Target, the Gene 61 protein of a Mycobacterium phage: MRRVLITGSRVWKDRTTVWDALADELHRSPYGLVVVHGGARGADDIADRWAWGMRQEGFNVTPELHRADWEWHGKKAGVLRNIEMVRAGADVCLAFPLGRSVGTRHCMREAQKAGIPVINFGDKP

Starting antibody Fv, each chain numbered sequentially: VH: QVQLVQSGAEVKKPGASVKVSCKAFGYTFKIYAFHWVRQAPGQGLEWVGWIGVKRGRTNYAQKFQGRVTMTRDTSISTAYMELSRLRSDDTAVYYCARGQLFRFYLNIWGQGTMVTVSS VL: DIQMTQSPSSVSASVGDRVTIACRASESISDSLNWYQQRPGKAPQLLIYAAFKLQSGVPSRFSGSGSGTDFTLTINSLQPEDFATYYCQQGLRGQATFGGGTKLEIK

Predicted structure:
Amino acid sequence: MRRVLITGSRVWKDRTTVWDALADELHRSPYGLVVVHGGARGADDIADRWAWGMRQEGFNVTPELHRADWEWHGKKAGVLRNIEMVRAGADVCLAFPLGRSVGTRHCMREAQKAGIPVINFGDKP
Amino acid sequence: QVQLVQSGAEVKKPGASVKVSCKAFGYTFKIYAFHWVRQAPGQGLEWVGWIGVKRGRTNYAQKFQGRVTMTRDTSISTAYMELSRLRSDDTAVYYCARGQLFRFYLNIWGQGTMVTVSS
Amino acid sequence: DIQMTQSPSSVSASVGDRVTIACRASESISDSLNWYQQRPGKAPQLLIYAAFKLQSGVPSRFSGSGSGTDFTLTINSLQPEDFATYYCQQGLRGQATFGGGTKLEIK
């Protein structure tokens, strides 16, 4: 199963860009797709809804949710969740940053360090 | 490059049926929906319906319910539209077009198939 | 079913003009509004999708705007090849409903 890591702005609203990118990855995957995301608003939520919609249509698509534990880790929760997602492994990272998007760009850097190709659909650094 | 190539023009009598085909080239067939859109001479575009490639799920415009059947054959990357009990006002160019499964922007269109219904 | 109302039904303009075409949905469709150009005797071609995104190969003189129920296609500095019929289309709720079209003619 091809694993796709999603990272992006919590204010990302452009559903079409996220869904087209995911459809292209599913097209490349003969055995199905795992959509790895952090469960945030914005890009994560858009990707999650796409994954469930594709499952409803009979495609082998599985959302894999990695929640940040804000209660336990406080301000570090987002960073630790990003590290966890990258350690879980992915074949590609699809990134949807807007403006500074510190958390998103952190996840992109972690993916790059792990040898995961990153495709940036959002604002350039 | 992705192309949609449709079957040739048809001339039919009232009461007959027509089946138009749409073959997809240069791309995998399996994650898209195919739409059928018709245009009577001098008129606007009229959506007929769509078929999802994976499950073959269909949705037809209310106007065509009971007269249209959409099918696909994934082994040859081909979608079909059959319209029965034809009348003269079914005379139109019938287009197939490809869209994403949940967002129906139609970015690839076939060349169109003229269907003429006359006595 | 969502109804799409397009205005004007036709417009006459000259090369170099700026033209605006409106499209209204009977209920909110968010940004799920697409624009097509159809030249005489040809299949429609996607021009703009998701209200404002230009399809690959579409000149920057075309732009789209709007959200919810009210949408606009704008053509800046009309060129001879832009004289065609334009359709809006909603792509939400499992349907692909078209507006009535706007014919853009040479003055």

All structures and effects described here were computed by predicting and scoring the interface, and none was measured.

## Mutant 1

Changing heavy-chain arginine 57 to tyrosine and tyrosine 105 to asparagine was strongly disfavored by the calculation relative to the starting design, which remained the baseline. Arg57 had formed a salt bridge with target Glu57, and Tyr105 a hydrogen bond with target Asp20. The mutant could not be placed reliably on the target, perhaps because it gave up one or both interactions.

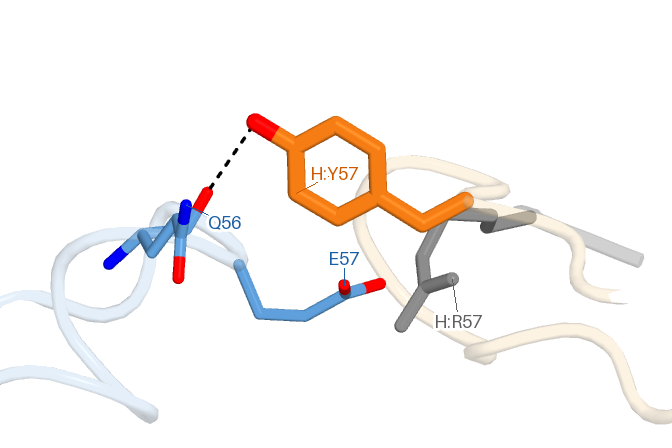
Heavy-chain arginine 57 (gray) to tyrosine (orange), with target Gln56 and Glu57 (blue). Only one of the repeated predictions is pictured each time, with dashes for its possible hydrogen bonds; the text follows the consensus of the predictions, so the two can differ.

## Mutant 2

Heavy-chain lysine 54 to threonine, glutamine 100 to tyrosine and phenylalanine 102 to lysine were together strongly disfavored. No dependable binding mode emerged. Phe102 had rested against target Trp19, Gly53, Met54 and Glu57, and a charge may be costly in this largely nonpolar patch, although the other replacements could also be responsible.

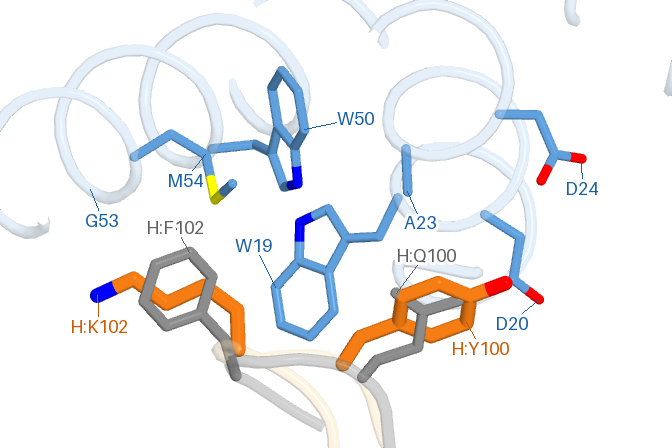
Heavy-chain phenylalanine 102 to lysine and glutamine 100 to tyrosine, with target Trp19, Asp20 and Met54.

## Mutant 3

Heavy-chain lysine 54 to histidine, glutamine 100 to histidine, phenylalanine 102 to glutamine and tyrosine 105 to glutamate made little difference and were not kept. The antibody shifted, with His100 hydrogen-bonding to target Asp20, Gln102 to the target Trp50 backbone, and Glu105 pairing with target Arg15. Losses elsewhere, including the salt bridge from light-chain Lys53 to target Asp14, may have offset these gains.

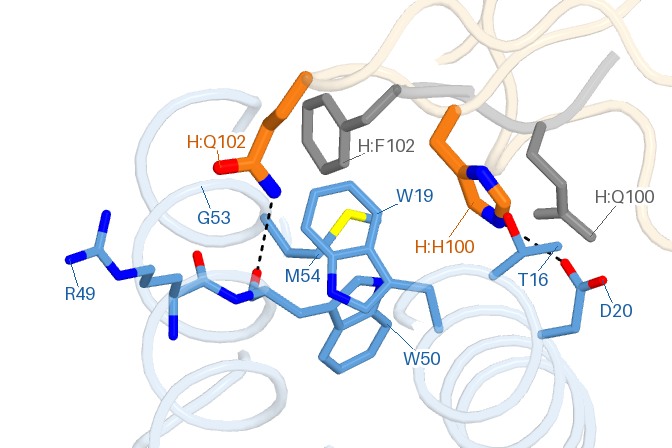
Heavy-chain phenylalanine 102 to glutamine and glutamine 100 to histidine, with target Trp19, Asp20 and Trp50.

## Mutant 4

Heavy-chain lysine 30 to leucine, glutamine 100 to arginine and phenylalanine 102 to leucine were favored, giving a new baseline. Whereas Gln100 had only grazed the target, Arg100 formed salt bridges with its Asp20 and Asp24. Leu102 settled against target Trp19, Trp50, Gly53 and Met54, while Leu30 stayed peripheral. The charge pairing plausibly helped, but it was not tested alone.

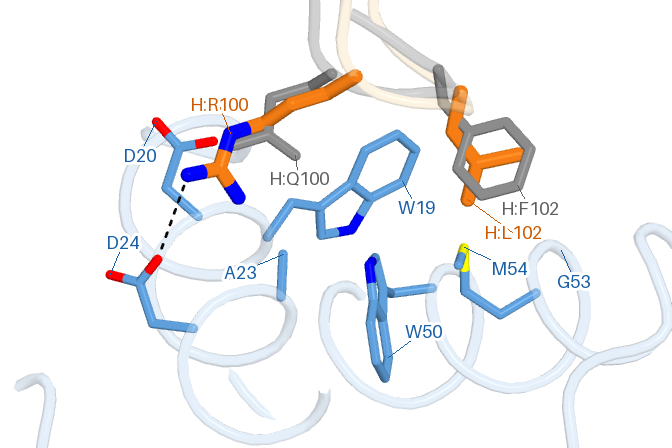
Heavy-chain phenylalanine 102 to leucine and glutamine 100 to arginine, with target Trp19, Asp20, Asp24 and Trp50.

## Mutant 5

Heavy-chain arginine 55 to lysine and arginine 103 to serine were favored and carried forward. Lys55 preserved a hydrogen bond to the target Gln56 backbone. Arg103 had hydrogen-bonded to target Thr16 but lay near the positive charge of target Arg15. Serine made little contact yet probably relieved that repulsion, and light-chain Ser32 gained a hydrogen bond to the same target arginine.

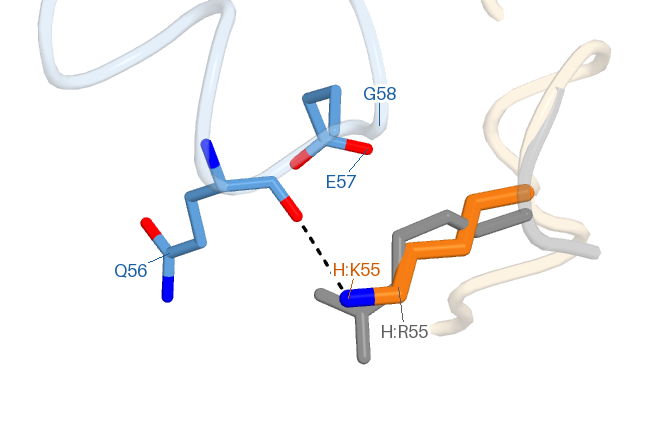
Heavy-chain arginine 55 to lysine, with target Gln56, Glu57 and Gly58.

## Mutant 6

When heavy-chain lysine 54 was changed to arginine and serine 103 to arginine, the calculation disfavored the result. Arg54 added a hydrogen bond to the target Gly58 backbone. However, Arg103 again approached target Arg15, which lost its bond to light-chain Ser32, consistent with a cost for positive charge there.

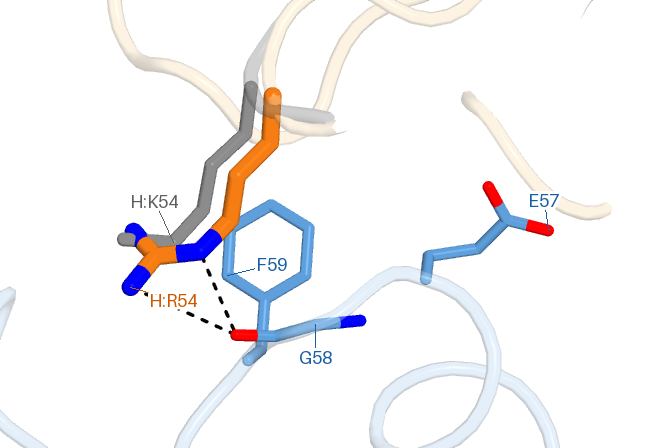
Heavy-chain lysine 54 to arginine, with target Gly58 and Phe59.

## Mutant 7

Heavy-chain arginine 100 to histidine, combined with tyrosine 105 to arginine, was disfavored. Arg105 turned a hydrogen bond with target Asp20 into a salt bridge, but His100 scarcely reached the surface. The new pairing apparently could not make up for the lost bridges from Arg100 to target Asp20 and Asp24.

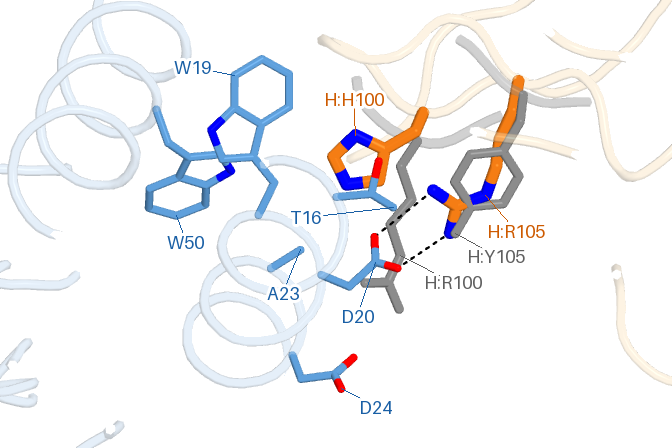
Heavy-chain arginine 100 to histidine and tyrosine 105 to arginine, with target Asp20 and Asp24.

## Mutant 8

Returning heavy-chain lysine 55 to arginine and leucine 102 to phenylalanine was essentially neutral, so the baseline stood. Each side chain kept its predecessor's target partners, suggesting that both sites tolerated a larger residue of similar chemistry.

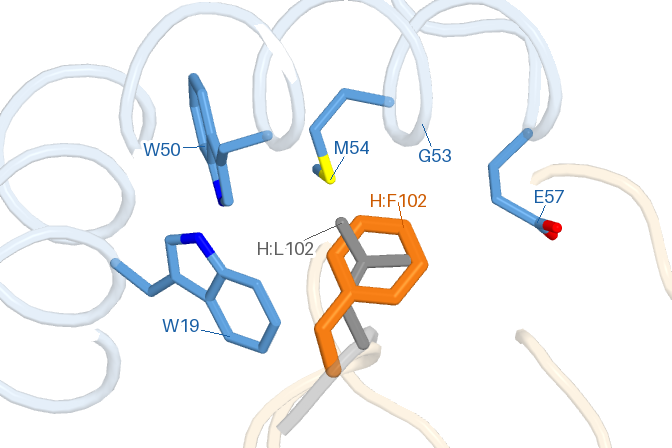
Heavy-chain leucine 102 to phenylalanine, with target Trp19, Trp50, Gly53 and Met54.

## Mutant 9

Heavy-chain isoleucine 31 to alanine and light-chain serine 32 to aspartate were slightly favored and entered the baseline. The smaller Ala31 still touched target Phe59. Asp32 converted the hydrogen bond with target Arg15 into a salt bridge, which may account for the small gain.

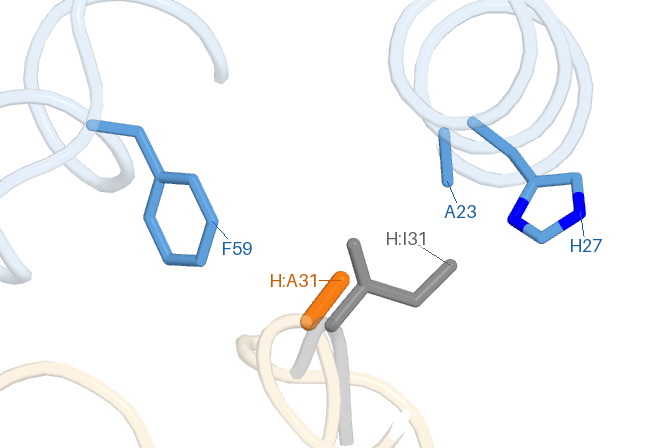
Heavy-chain isoleucine 31 to alanine, with target His27 and Phe59.

## Mutant 10

Heavy-chain threonine 28 to asparagine with leucine 102 to phenylalanine was strongly disfavored. Asn28 gained a hydrogen bond to target His27, but the antibody moved. Phe102 lacked leucine's contacts with target Gly53 and Met54, and heavy-chain Ala31 and Lys54 left target Phe59. Because phenylalanine had been tolerated in mutant 8, Asn28 or the combination was the likelier cause.

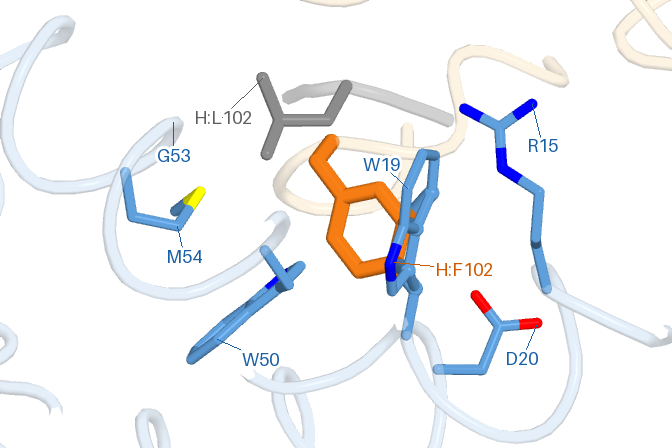
Heavy-chain leucine 102 to phenylalanine, with target Trp19, Trp50 and Met54.

## Mutant 11

Light-chain phenylalanine 52 to serine and arginine 93 to serine were neither favored nor disfavored, and were dropped. Phe52 had only brushed target Asp14, and neither Arg93 nor the serines made persistent contact, so little appeared to be at stake.

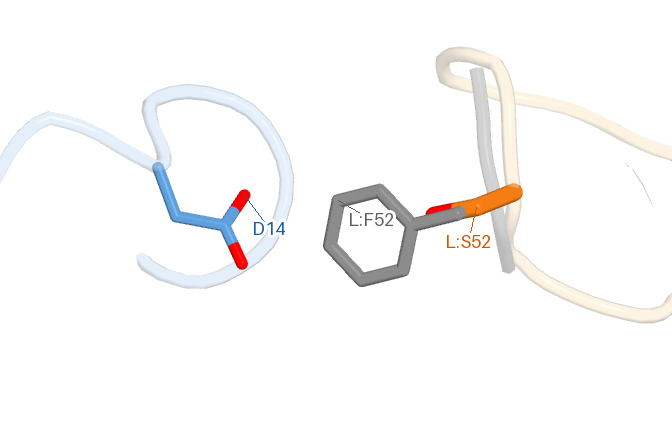
Light-chain phenylalanine 52 to serine, with target Asp14.

## Mutant 12

Heavy-chain lysine 55 to arginine and serine 103 to histidine were probably disfavored and were not adopted. His103 contacted target Thr16 and Trp19 and hydrogen-bonded to target Asp20. Meanwhile, heavy-chain Arg100 lost its bond to that aspartate's backbone, and Arg55 made none to target Gln56. A bulkier residue 103 may have disturbed Arg100.

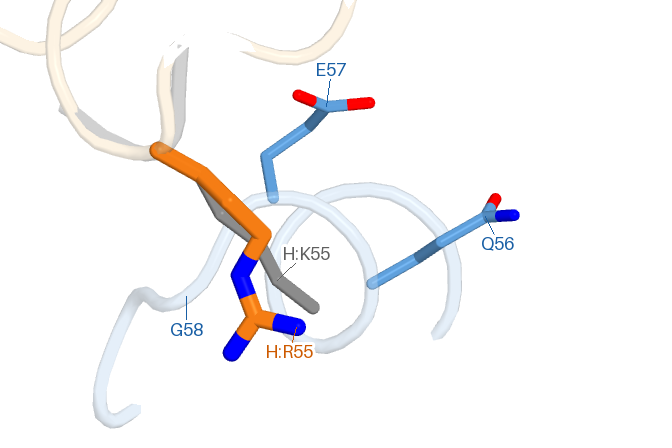
Heavy-chain lysine 55 to arginine, with target Gln56 and Glu57.

## Mutant 13

Heavy-chain glycine 99 to alanine, with light-chain aspartate 31 to tyrosine and alanine 96 to threonine, was strongly favored and became the baseline. Asp31 had sat near the like charge of target Asp14. Tyrosine removed that likely repulsion and lay against target Lys13. Heavy-chain Lys54 also gained a hydrogen bond to the target Gly58 backbone. Ala99 and Thr96 made no lasting contact but could have influenced loop shape, so the gain could not be assigned to tyrosine alone.

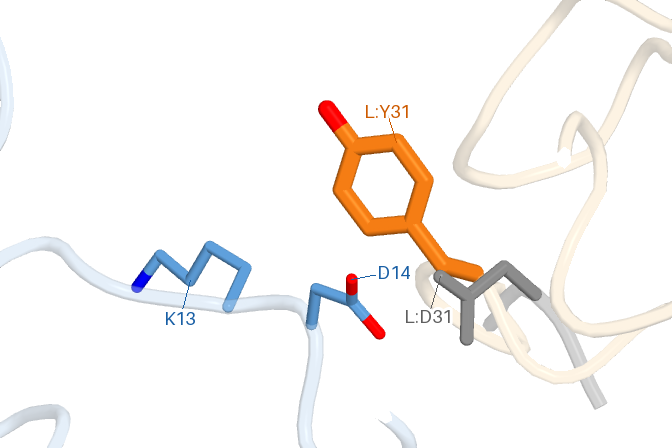
Light-chain aspartate 31 to tyrosine, with target Lys13 and Asp14.

## Mutant 14

Heavy-chain lysine 55 to arginine and leucine 102 to phenylalanine, plus light-chain tyrosine 31 to phenylalanine, left the result about level and the baseline unchanged. Arg55 retained the bond to target Gln56, and Phe102 occupied much the same patch as leucine. Phe31 still met target Lys13, suggesting that the tyrosine hydroxyl was dispensable.

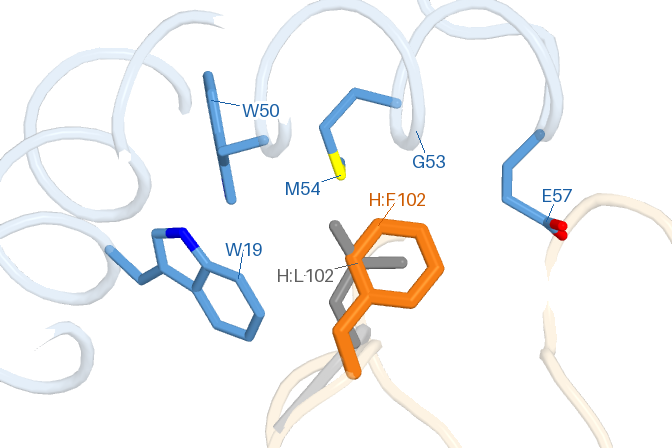
Heavy-chain leucine 102 to phenylalanine, with target Trp19, Met54 and Glu57.

## Mutant 15

Heavy-chain phenylalanine 29 to serine and valine 53 to leucine were combined with light-chain serine 30 to aspartate and glutamine 95 to proline. The calculation favored this mutant, which became the baseline. Asp30 made closer contact with target Lys13, whose charge it complements, though no salt bridge was seen. Heavy-chain Ser29 gave up contacts with target Leu26 and His27, while Leu53 and Pro95 stayed out of the interface. The contacts did not clearly explain the gain.

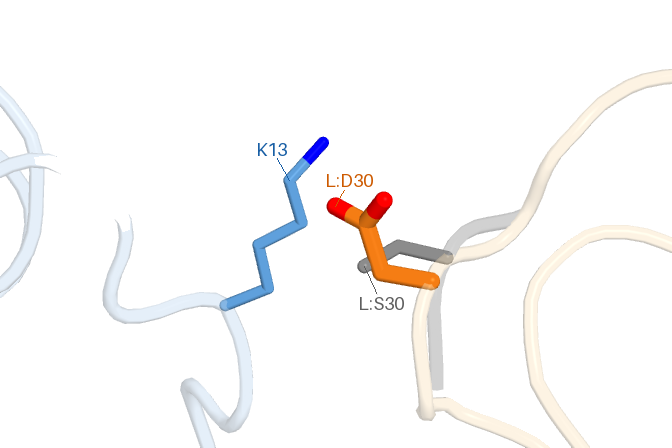
Light-chain serine 30 to aspartate, with target Lys13.

## Mutant 16

Heavy-chain tryptophan 50 to arginine and leucine 101 to asparagine were disfavored. Arg50 formed a salt bridge with target Glu57, against which the tryptophan had rested. Asn101 traded leucine's packing against target Met54, Glu57 and Phe59 for hydrogen bonds to target Trp19, Asp20 and Trp50. Polar groups must shed water to pair, so these bonds may not have repaid the lost packing.

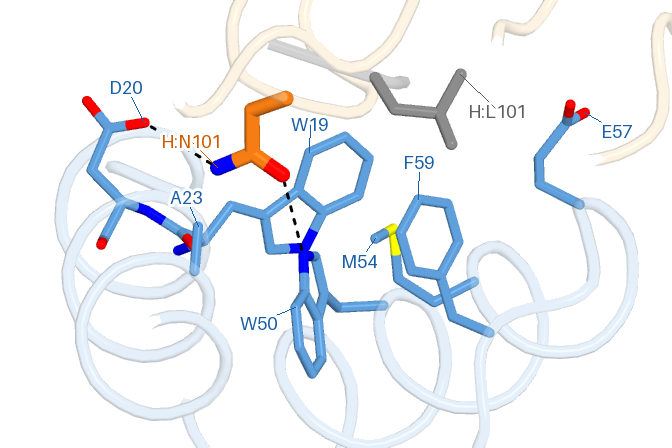
Heavy-chain leucine 101 to asparagine, with target Trp19, Asp20, Met54 and Phe59.

## Resulting design

Mutant 15 was the best overall and was strongly favored over the start. It combined the replacements of mutants 4, 5, 9, 13 and 15.

Its sequence: VH: QVQLVQSGAEVKKPGASVKVSCKAFGYTSLAYAFHWVRQAPGQGLEWVGWIGLKKGRTNYAQKFQGRVTMTRDTSISTAYMELSRLRSDDTAVYYCARARLLSFYLNIWGQGTMVTVSS VL: DIQMTQSPSSVSASVGDRVTIACRASESIDYDLNWYQQRPGKAPQLLIYAAFKLQSGVPSRFSGSGSGTDFTLTINSLQPEDFATYYCQQGLRGPTTFGGGTKLEIK

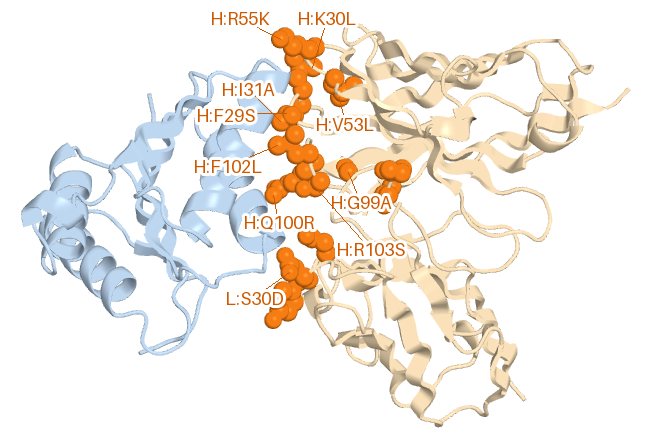
The final complex, with the target pale blue, the antibody pale orange and side chains that differ from the start as orange spheres.

## What the predictions favored

At the center of the interface, the predictions favored heavy-chain Arg100 against target Asp20 and Asp24, with heavy-chain Tyr105 also bonding to the first of these. Nonpolar residues suited heavy-chain positions 101 and 102, which covered target Trp19, Trp50, Met54 and Phe59. Leucine served at both, and phenylalanine was usually tolerated at 102. Heavy-chain Lys54, Lys55 and Arg57 lined target residues 56 to 59, with Arg57 supplying the salt bridge.

On the light chain, the favored arrangement placed Asp32 against target Arg15, Lys53 against target Asp14, and Asp30 and an aromatic residue 31 against target Lys13.

The predictions argued against like charges beside target Asp14 or Arg15, bulk at heavy-chain position 103, and added polar bonds that came at the expense of existing packing. Because replacements were always made in groups, these preferences for individual positions remain inferences.